Biochemist: The target is a DUF3037 domain-containing protein, or possibly one domain of it: MPARCSFDYAIVRVVPRVEREEFVNAGVILFCLAQDFLAARVELDRERVRALFPGVDLPLVEEHLAALSRVAAGGEGSGPIGGLSLRERFHWLVAPRSTVIQVGPVHSGVCEVPAQALEKLLDRMVRTAPDPRR

The starting binder is a nanobody, numbered sequentially along its chain: QVQLQESGGGLVQAGGSLRLSCAASGRTDSIYAMGWFRQAPGKEREFVAAVNWNDGSTYNADSVKGRFTISRDNAKNTVSLQMNSLKPEDTAVYYCAADTIGLPGDLLFDYWGQGTQVTVSS

Modelled complex:
């Protein structure tokens, strides 16, 4: 039987101009200790970010977002933080920052399959539905 | 716009019982589930129990299985946690939580109470 686990998650935000505190959701970090699960999935809506600040360096933002996924996965290519425990990597990932990549508050939930919960969170919190015509 | 208020915490001897209650107010028509978490000093917050508002199914953490029972009263928007056979390890702040998001198949707790202290003496 798949075990139910509690999990913690936070939403990744892109803040193109930190002093303005305007942001676009661009990912989800999810941690479930009971199933040894930690992942950060990132999906940037370039048009929404550019609408907030046309001068944003999108390639740099995308590189910094990708680094979150590598730290969450750990192992080769993830840098010195990638060698830490899952819990330690989660705490590093969700720590408050005053940079262009920030993370919202940590929240909790219950799931059977953390990867599926992560996908559902992306759908609900990050992705937007196509704009319907009238 | 859900507010949660816990009650029923306190000091009890090992082997004893307590009943926690949580009353929801505000936009209670948006609640899909309610539950309890706890946090002991120096430990991470852990799941205790939850009840799905739609089908009445309950979920219990293994650490409390057989000892704790969650129940609901839909007419009063109240969830209760009956805690029996209490152990010193159950000492923690107990938080009521509500899910108003409603992801299919999962629970996401987006509203939280202030917590109530439960202390189990040996």
């Amino acid at each position: 039987m798949p075990a139910r686990c509690s999990f913690d998650y936070a939403i990744v935000r892109v803040v193109p101009r930190v002093e303005r505190e305007e942001f676009v959701n661009a990912g989800v970090i999810l941690f479930c200790l009971a199933q040894d699960f930690l992942a950060a999935r990132v999906e940037l809506d370039r048009e929404r970010v550019r609408a907030l600040f046309p001068g944003v360096d999108l390639p740099l933002v995308e590189e910094h977002l990708a680094a979150l996924s590598r730290v969450a996965a750990g192992g080769e290519g993830s840098g010195p933080i990638g060698g830490l425990s899952l819990r330690e990597r989660f705490h590093w990932l969700v720590a408050p920052r005053s940079t262009v990549i920030q993370v919202g508050p940590v929240h909790s939930g219950v799931c059977e399959v953390p990867a599926q919960a992560l996908e559902k969170l992306l759908d609900r919190m990050v992705r937007t539905a196509p704009d319907p015509r009238r | 716009q859900v507010q949660l208020q816990e009650s029923g915490g306190g000091l009890v001897q090992a082997g004893g019982s307590l009943r926690l209650s949580c009353a929801a107010s505000g936009r209670t028509d948006s609640i899909y589930a309610m539950g309890w978490f706890r946090q002991a000093p120096g430990k991470e917050r852990e799941f205790v129990a939850a009840v799905n508002w739609n089908d009445g199914s309950t979920y219990n953490a293994d650490s409390v299985k057989g000892r704790f029972t969650i129940s609901r009263d839909n007419a009063k928007n109240t969830v209760s946690l009956q805690m029996n056979s209490l152990k010193p390890e159950d000492t923690a702040v107990y938080y009521c939580a509500a899910d108003t998001i409603g992801l299919p198949g999962d629970l996401l707790f987006d509203y939280w109470g202030q917590g109530t202290q439960v202390t189990v003496s040996s």

What does the site look like?

Structural biologist: The target offers strand residues F7, Y9 and S108 to C111, helix residues including A117, K120, L121, R124 and M125, and R4 in a loop. The binder meets them mainly with CDR3, helped by CDR2 and the framework, where E44 reaches the target's R87 and H91. Every structure and binding outcome here is computed, not measured.

Biochemist: With the starting design as the reference, take D106F in CDR3. The aspartate packs against target C111 and forms a salt bridge with K120. Does the change hurt binding?

Structural biologist: Yes, predicted binding falls. The ring touches target F7, C111, A117 and K120, but the salt bridge goes, and binder I101 loses its hold on R124 and M125. Perhaps so bulky a ring displaces the loop.

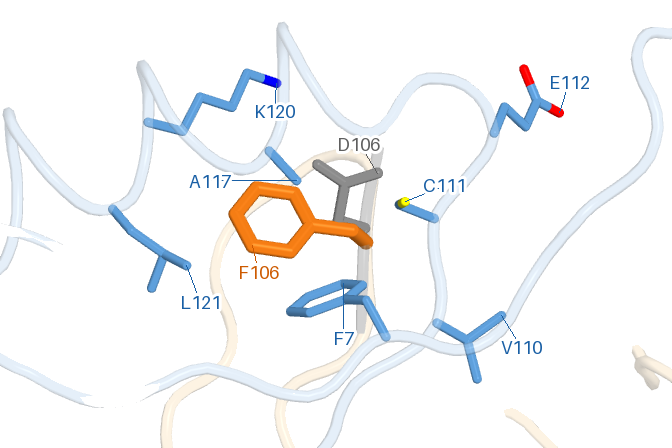
D106F near target F7, C111, A117 and K120, with the old side chain gray, the new one orange and target residues blue. Only one of the repeated predictions is pictured each time, with dashes for its possible hydrogen bonds; some don't hold up in repeat predictions, and the text doesn't count them.

Biochemist: Next come I31L in CDR1 and G105H in CDR3. I31 has no consistent target contact, and G105 only grazes target K120. Your verdict?

Structural biologist: Neutral; predicted binding is flat. L31 still finds no steady partner and H105 only brushes K120, so neither seems to add useful surface.

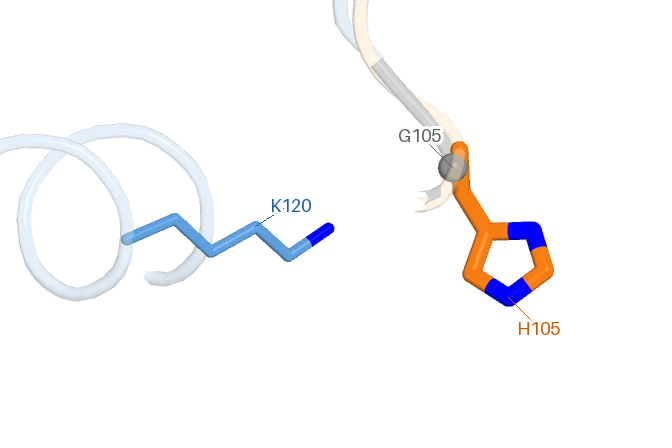
G105H beside target K120.

Biochemist: Y59L replaces a CDR2 tyrosine that rests against target R4. Is that a stronger or a weaker candidate?

Structural biologist: Neither; it is predicted to be equivalent. Leucine also lies against R4, suggesting that this contact needs no aromatic ring.

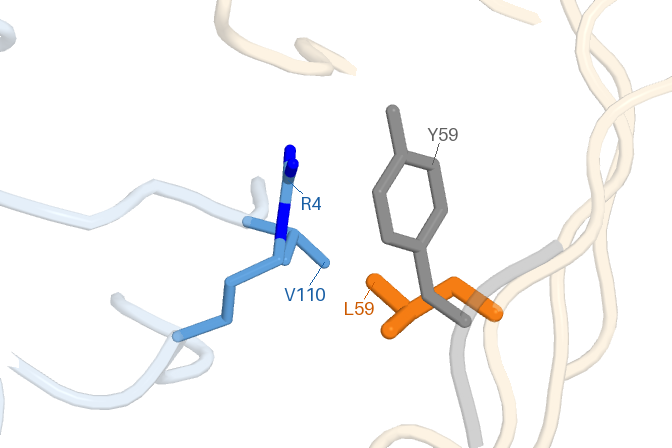
Y59L with target R4 and V110.

Biochemist: In CDR3, L103 packs against target K120 and R124. Would L103I bind less well than the reference?

Structural biologist: No, about as well, by prediction. Isoleucine keeps both contacts, probably because the hydrocarbon stretches of lysine and arginine suit either isomer. Binder I101 stops packing against R124 and M125, at no evident cost.

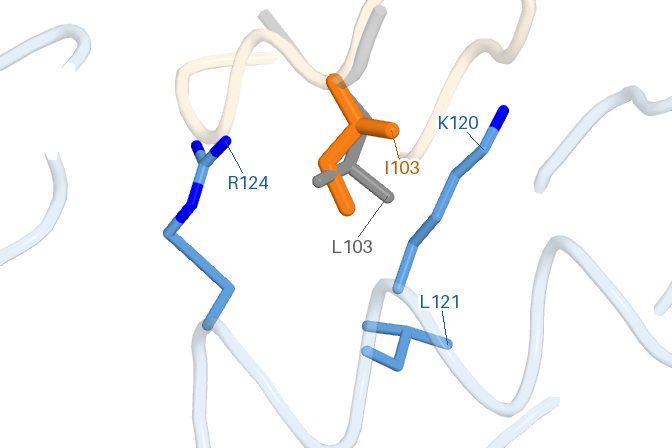
L103I with target K120, L121 and R124.

Biochemist: L108G changes a CDR3 leucine that sits against target F7, Y9 and L121. Is this a stronger binder?

Structural biologist: No, it is predicted to be far weaker, and no reliable bound arrangement emerges. Glycine has no side chain to cover that hydrophobic patch and also loosens the backbone. I infer that the leucine is an anchor.

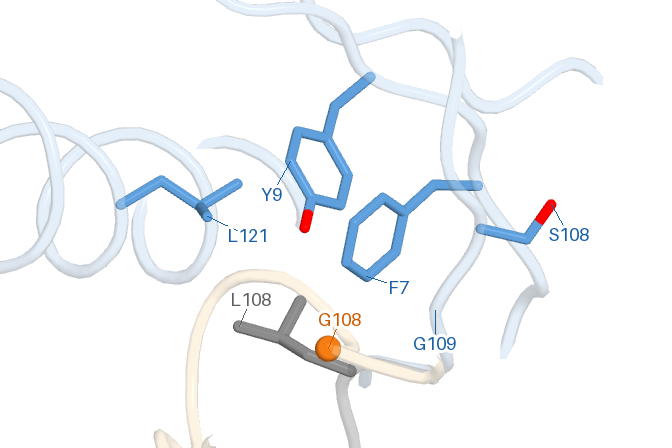
L108G overlaid on the reference pose, near target F7, Y9 and L121.

Biochemist: Now Y59S with I101T. Y59 leans on target R4, while I101, in CDR3, packs against R124 and M125 and hydrogen-bonds to R124 through its backbone. Does the pair hurt?

Structural biologist: Yes, modelled binding drops. S59 hardly reaches R4, and T101 keeps the hydrogen bond but not the packing. Both smaller, polar side chains give up contact, so I cannot assign the loss to either.

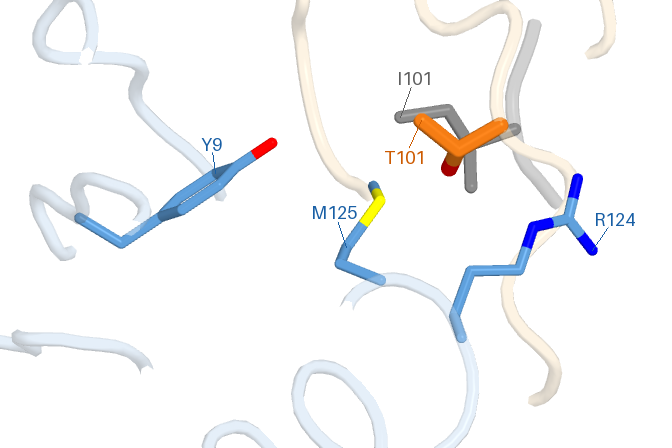
I101T with target Y9, R124 and M125.

Biochemist: What is your verdict on L103P, at the leucine lying against target K120 and R124?

Structural biologist: Unfavourable; predicted binding falls sharply, and the binder cannot be placed with confidence. Proline constrains the backbone, and directly before the binder's P104 it may force an unsuitable loop shape.

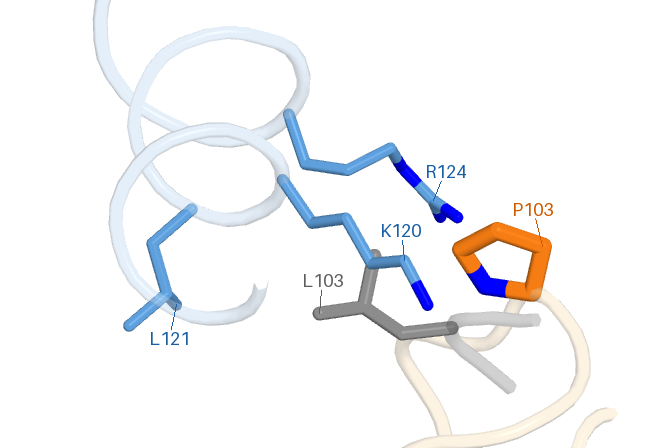
L103P with target K120, L121 and R124.

Biochemist: I101P replaces the isoleucine that touches target M125 and makes the backbone hydrogen bond to R124. Stronger or weaker?

Structural biologist: Much weaker, the prediction suggests, with no dependable model of the complex. Proline lacks a backbone NH and restricts the chain's angles, either of which could disturb this part of CDR3.

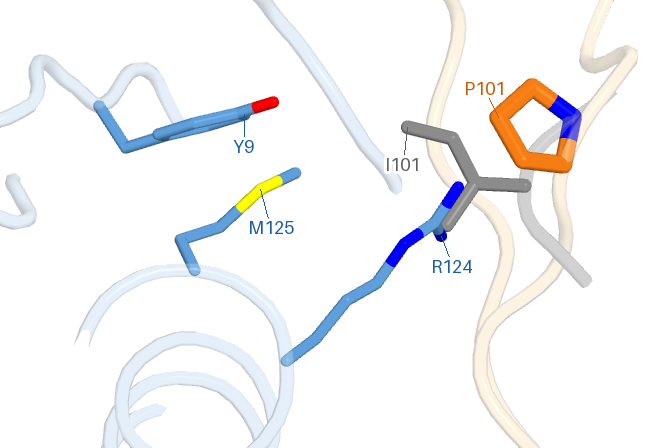
I101P with target Y9, R124 and M125.

Biochemist: Another candidate pairs Y59S with L103F, at the positions contacting target R4 and the K120 and R124 side chains, respectively. Would it bind less well?

Structural biologist: No, it is expected to bind about as well. S59 again only skims R4. F103 packs against target K120 and L121 instead of R124, and binder I101 loses M125. This points toward I101T as the cost in the earlier Y59S pair, though F103 could be compensating here.

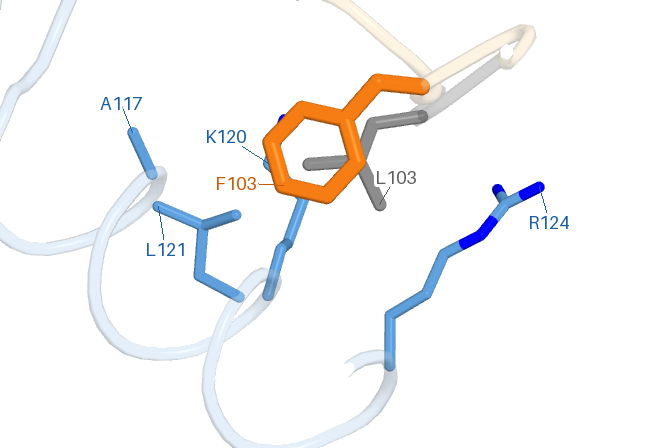
L103F with target A117, K120, L121 and R124.

Biochemist: Consider I101T with F109Y. I101 contacts target R124 and M125, and F109, also in CDR3, pairs backbone to backbone with target S108. Is this stronger than the reference?

Structural biologist: No, far weaker in the prediction, and it finds no convincing pose. Tyrosine could make the same backbone bond, so the contacts do not explain it. Its hydroxyl may be poorly accommodated, but I101T confounds that reading.

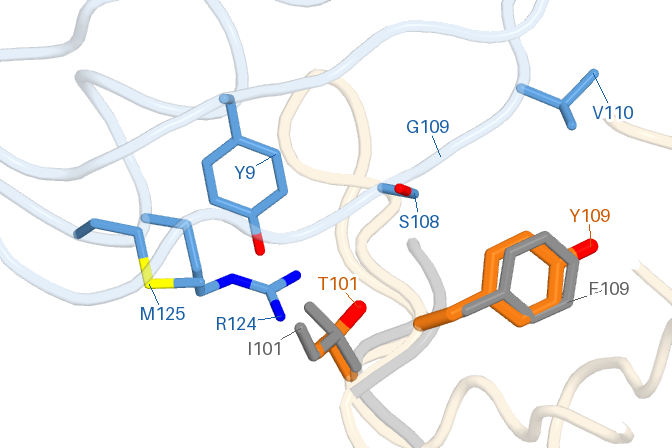
F109Y and I101T overlaid on the reference pose, near target S108, G109, V110, R124 and M125.

Biochemist: Suppose F109Y comes with I101V, altering the same residues by target S108 and by R124 and M125. Does that hurt?

Structural biologist: Yes, predicted binding drops steeply, again without a trustworthy pose. Valine is a mild substitute for isoleucine, so suspicion falls on the shared F109Y, although it is never tested alone.

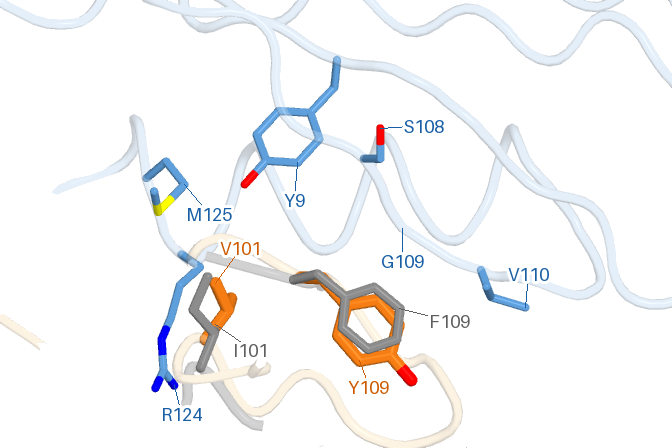
I101V and F109Y with target S108, G109, V110, R124 and M125.

Biochemist: How do you judge G102D with L103I? The CDR3 glycine just brushes target R124, and the leucine packs against K120 and R124.

Structural biologist: Neutral; computed binding holds level. I103 keeps those contacts, while D102 only grazes R124 and forms no salt bridge. Binder E44 gains packing on target H91, and D106 on A117, without apparent benefit. Opposite charges in the same neighbourhood do not necessarily pair.

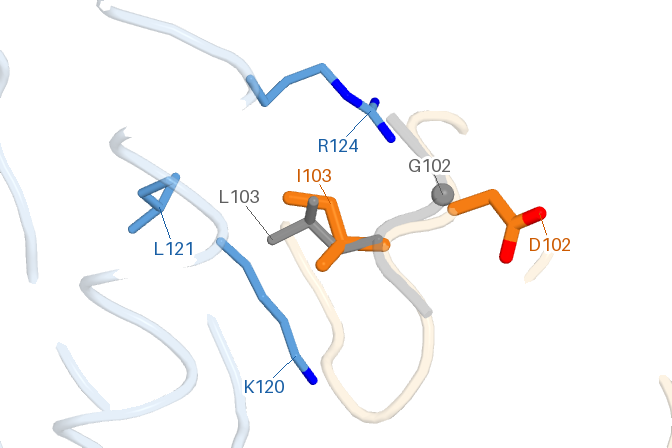
L103I and G102D with target K120, L121 and R124.

Biochemist: L103R puts arginine where leucine meets target K120 and R124. A stronger or a weaker candidate?

Structural biologist: Far weaker, it seems, and the prediction settles on no credible pose. A positive charge beside two positive target residues probably repels them, whereas nonpolar leucine, isoleucine and phenylalanine are accommodated.

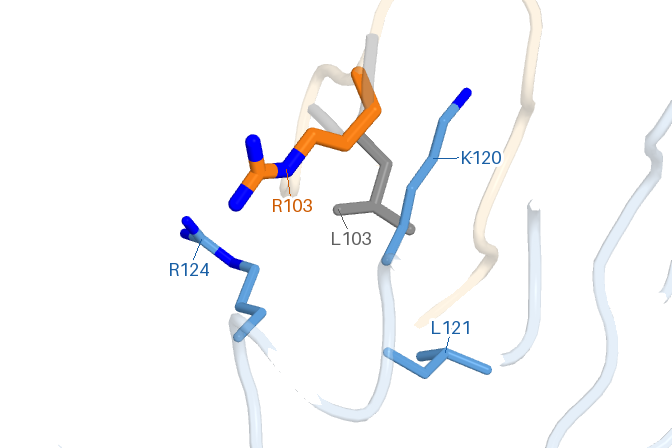
L103R with target K120, L121 and R124.

Biochemist: D106L replaces the aspartate that touches target C111 and salt-bridges to K120. Would it bind less well?

Structural biologist: No, it is predicted to bind far better, and it becomes the reference. Leucine packs against target C111, A117 and K120, although binder I101 stops packing on R124. Covering this largely nonpolar spot seems worth more than the salt bridge. Phenylalanine is hydrophobic too and fares worse, so size and shape probably matter.

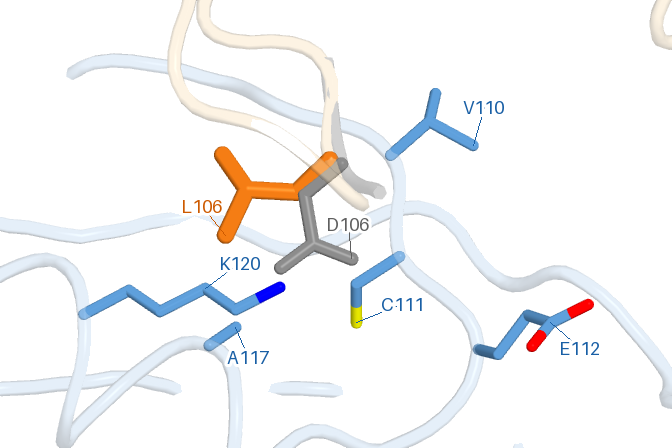
D106L with target V110, C111, A117 and K120.

Biochemist: On that background, take I101L with G105K. I101 has its backbone hydrogen bond to target R124, and G105 is barely in reach of K120. Is this a stronger binder?

Structural biologist: No, modelled binding is weaker. L101 loses the bond and only skims R124 and M125, while K105 grazes C111 and K120. Binder L103 loses K120, though E44 gains packing on target H91. The lost bond or the added positive charge could be responsible.

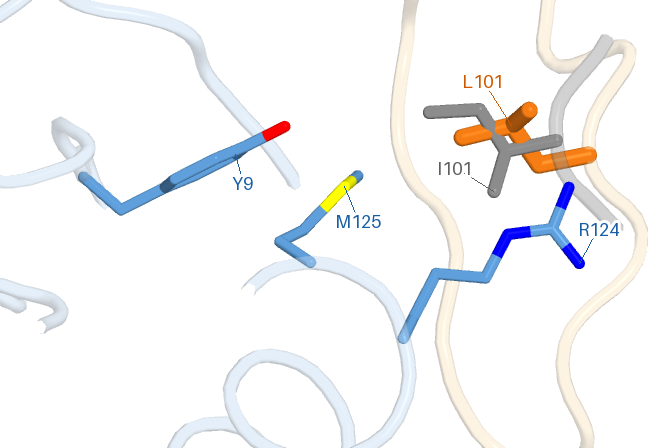
I101L with target Y9, R124 and M125.

Biochemist: Now Y59P with L107V. Y59 rests on target R4, and L107, in CDR3, both packs against V110 and pairs with its backbone. Does the combination hurt?

Structural biologist: No, it improves predicted binding and becomes the reference, with D106L retained. P59 and V107 preserve those contacts. Binder D55 gains a salt bridge to R4 and F109 gains packing on V110, while L103 loses K120. Valine favours strand geometry, and proline may help position CDR2, but neither can be credited separately.

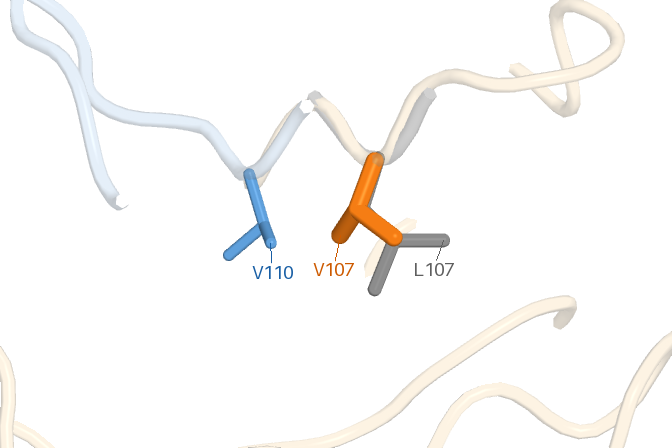
L107V against target V110.

Biochemist: What about L103N with F109H? L103 now packs against target R124, and F109 lies against G109 and V110 while bonding to the S108 backbone. Your verdict?

Structural biologist: Unfavourable; predicted binding falls a long way, with no well-defined complex. Both changes put polar groups where nonpolar side chains pack, and either could be the cause. The reference stands.

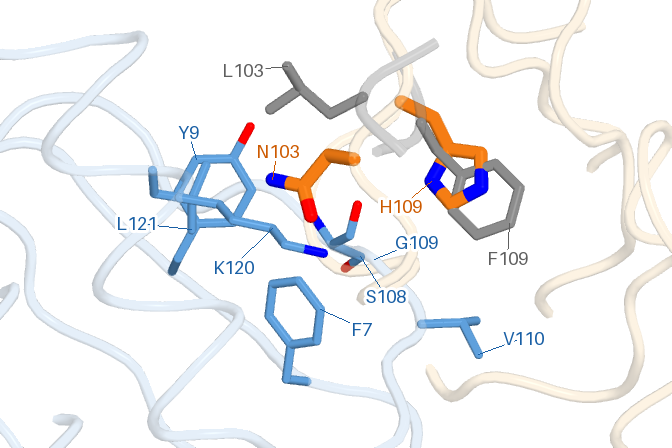
L103N and F109H overlaid on the reference pose, near target S108, G109, V110, K120 and L121.

Biochemist: Which design comes out best overall?

Structural biologist: The one carrying Y59P, D106L and L107V, which has a confidently modelled interface and is predicted to bind far better than the start: QVQLQESGGGLVQAGGSLRLSCAASGRTDSIYAMGWFRQAPGKEREFVAAVNWNDGSTPNADSVKGRFTISRDNAKNTVSLQMNSLKPEDTAVYYCAADTIGLPGLVLFDYWGQGTQVTVSS

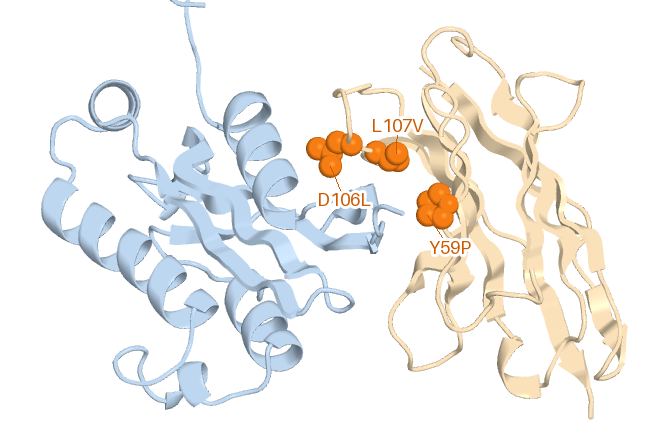
The whole final complex, with the target pale blue, the binder pale orange and the side chains that differ from the start as orange spheres.

Biochemist: So what does this target want from a binder?

Structural biologist: The predictions favour a hydrophobic CDR3 stretch paired with the target's strand. Binder V107 and F109 bond to the backbones of target V110 and S108, L108 covers F7, Y9 and L121, and L106 fits against F7, C111, A117 and K120. At binder position 106, leucine is preferred to aspartate or phenylalanine. Position 103 suits a sizeable nonpolar side chain near target R124, and isoleucine is the safest choice at 101, although its contacts fade in the final model.

Around that core, binder D55, S57 and P59 meet target R4, with position 59 fairly tolerant. Framework F37 and F47 lie against the target's strands, and E44 engages R87 and H91.

On the binder, the predictions argue against glycine at 108, proline at 101 or 103, and arginine at 103. They also discourage tyrosine or histidine at 109 and asparagine at 103, though that evidence comes only from paired changes.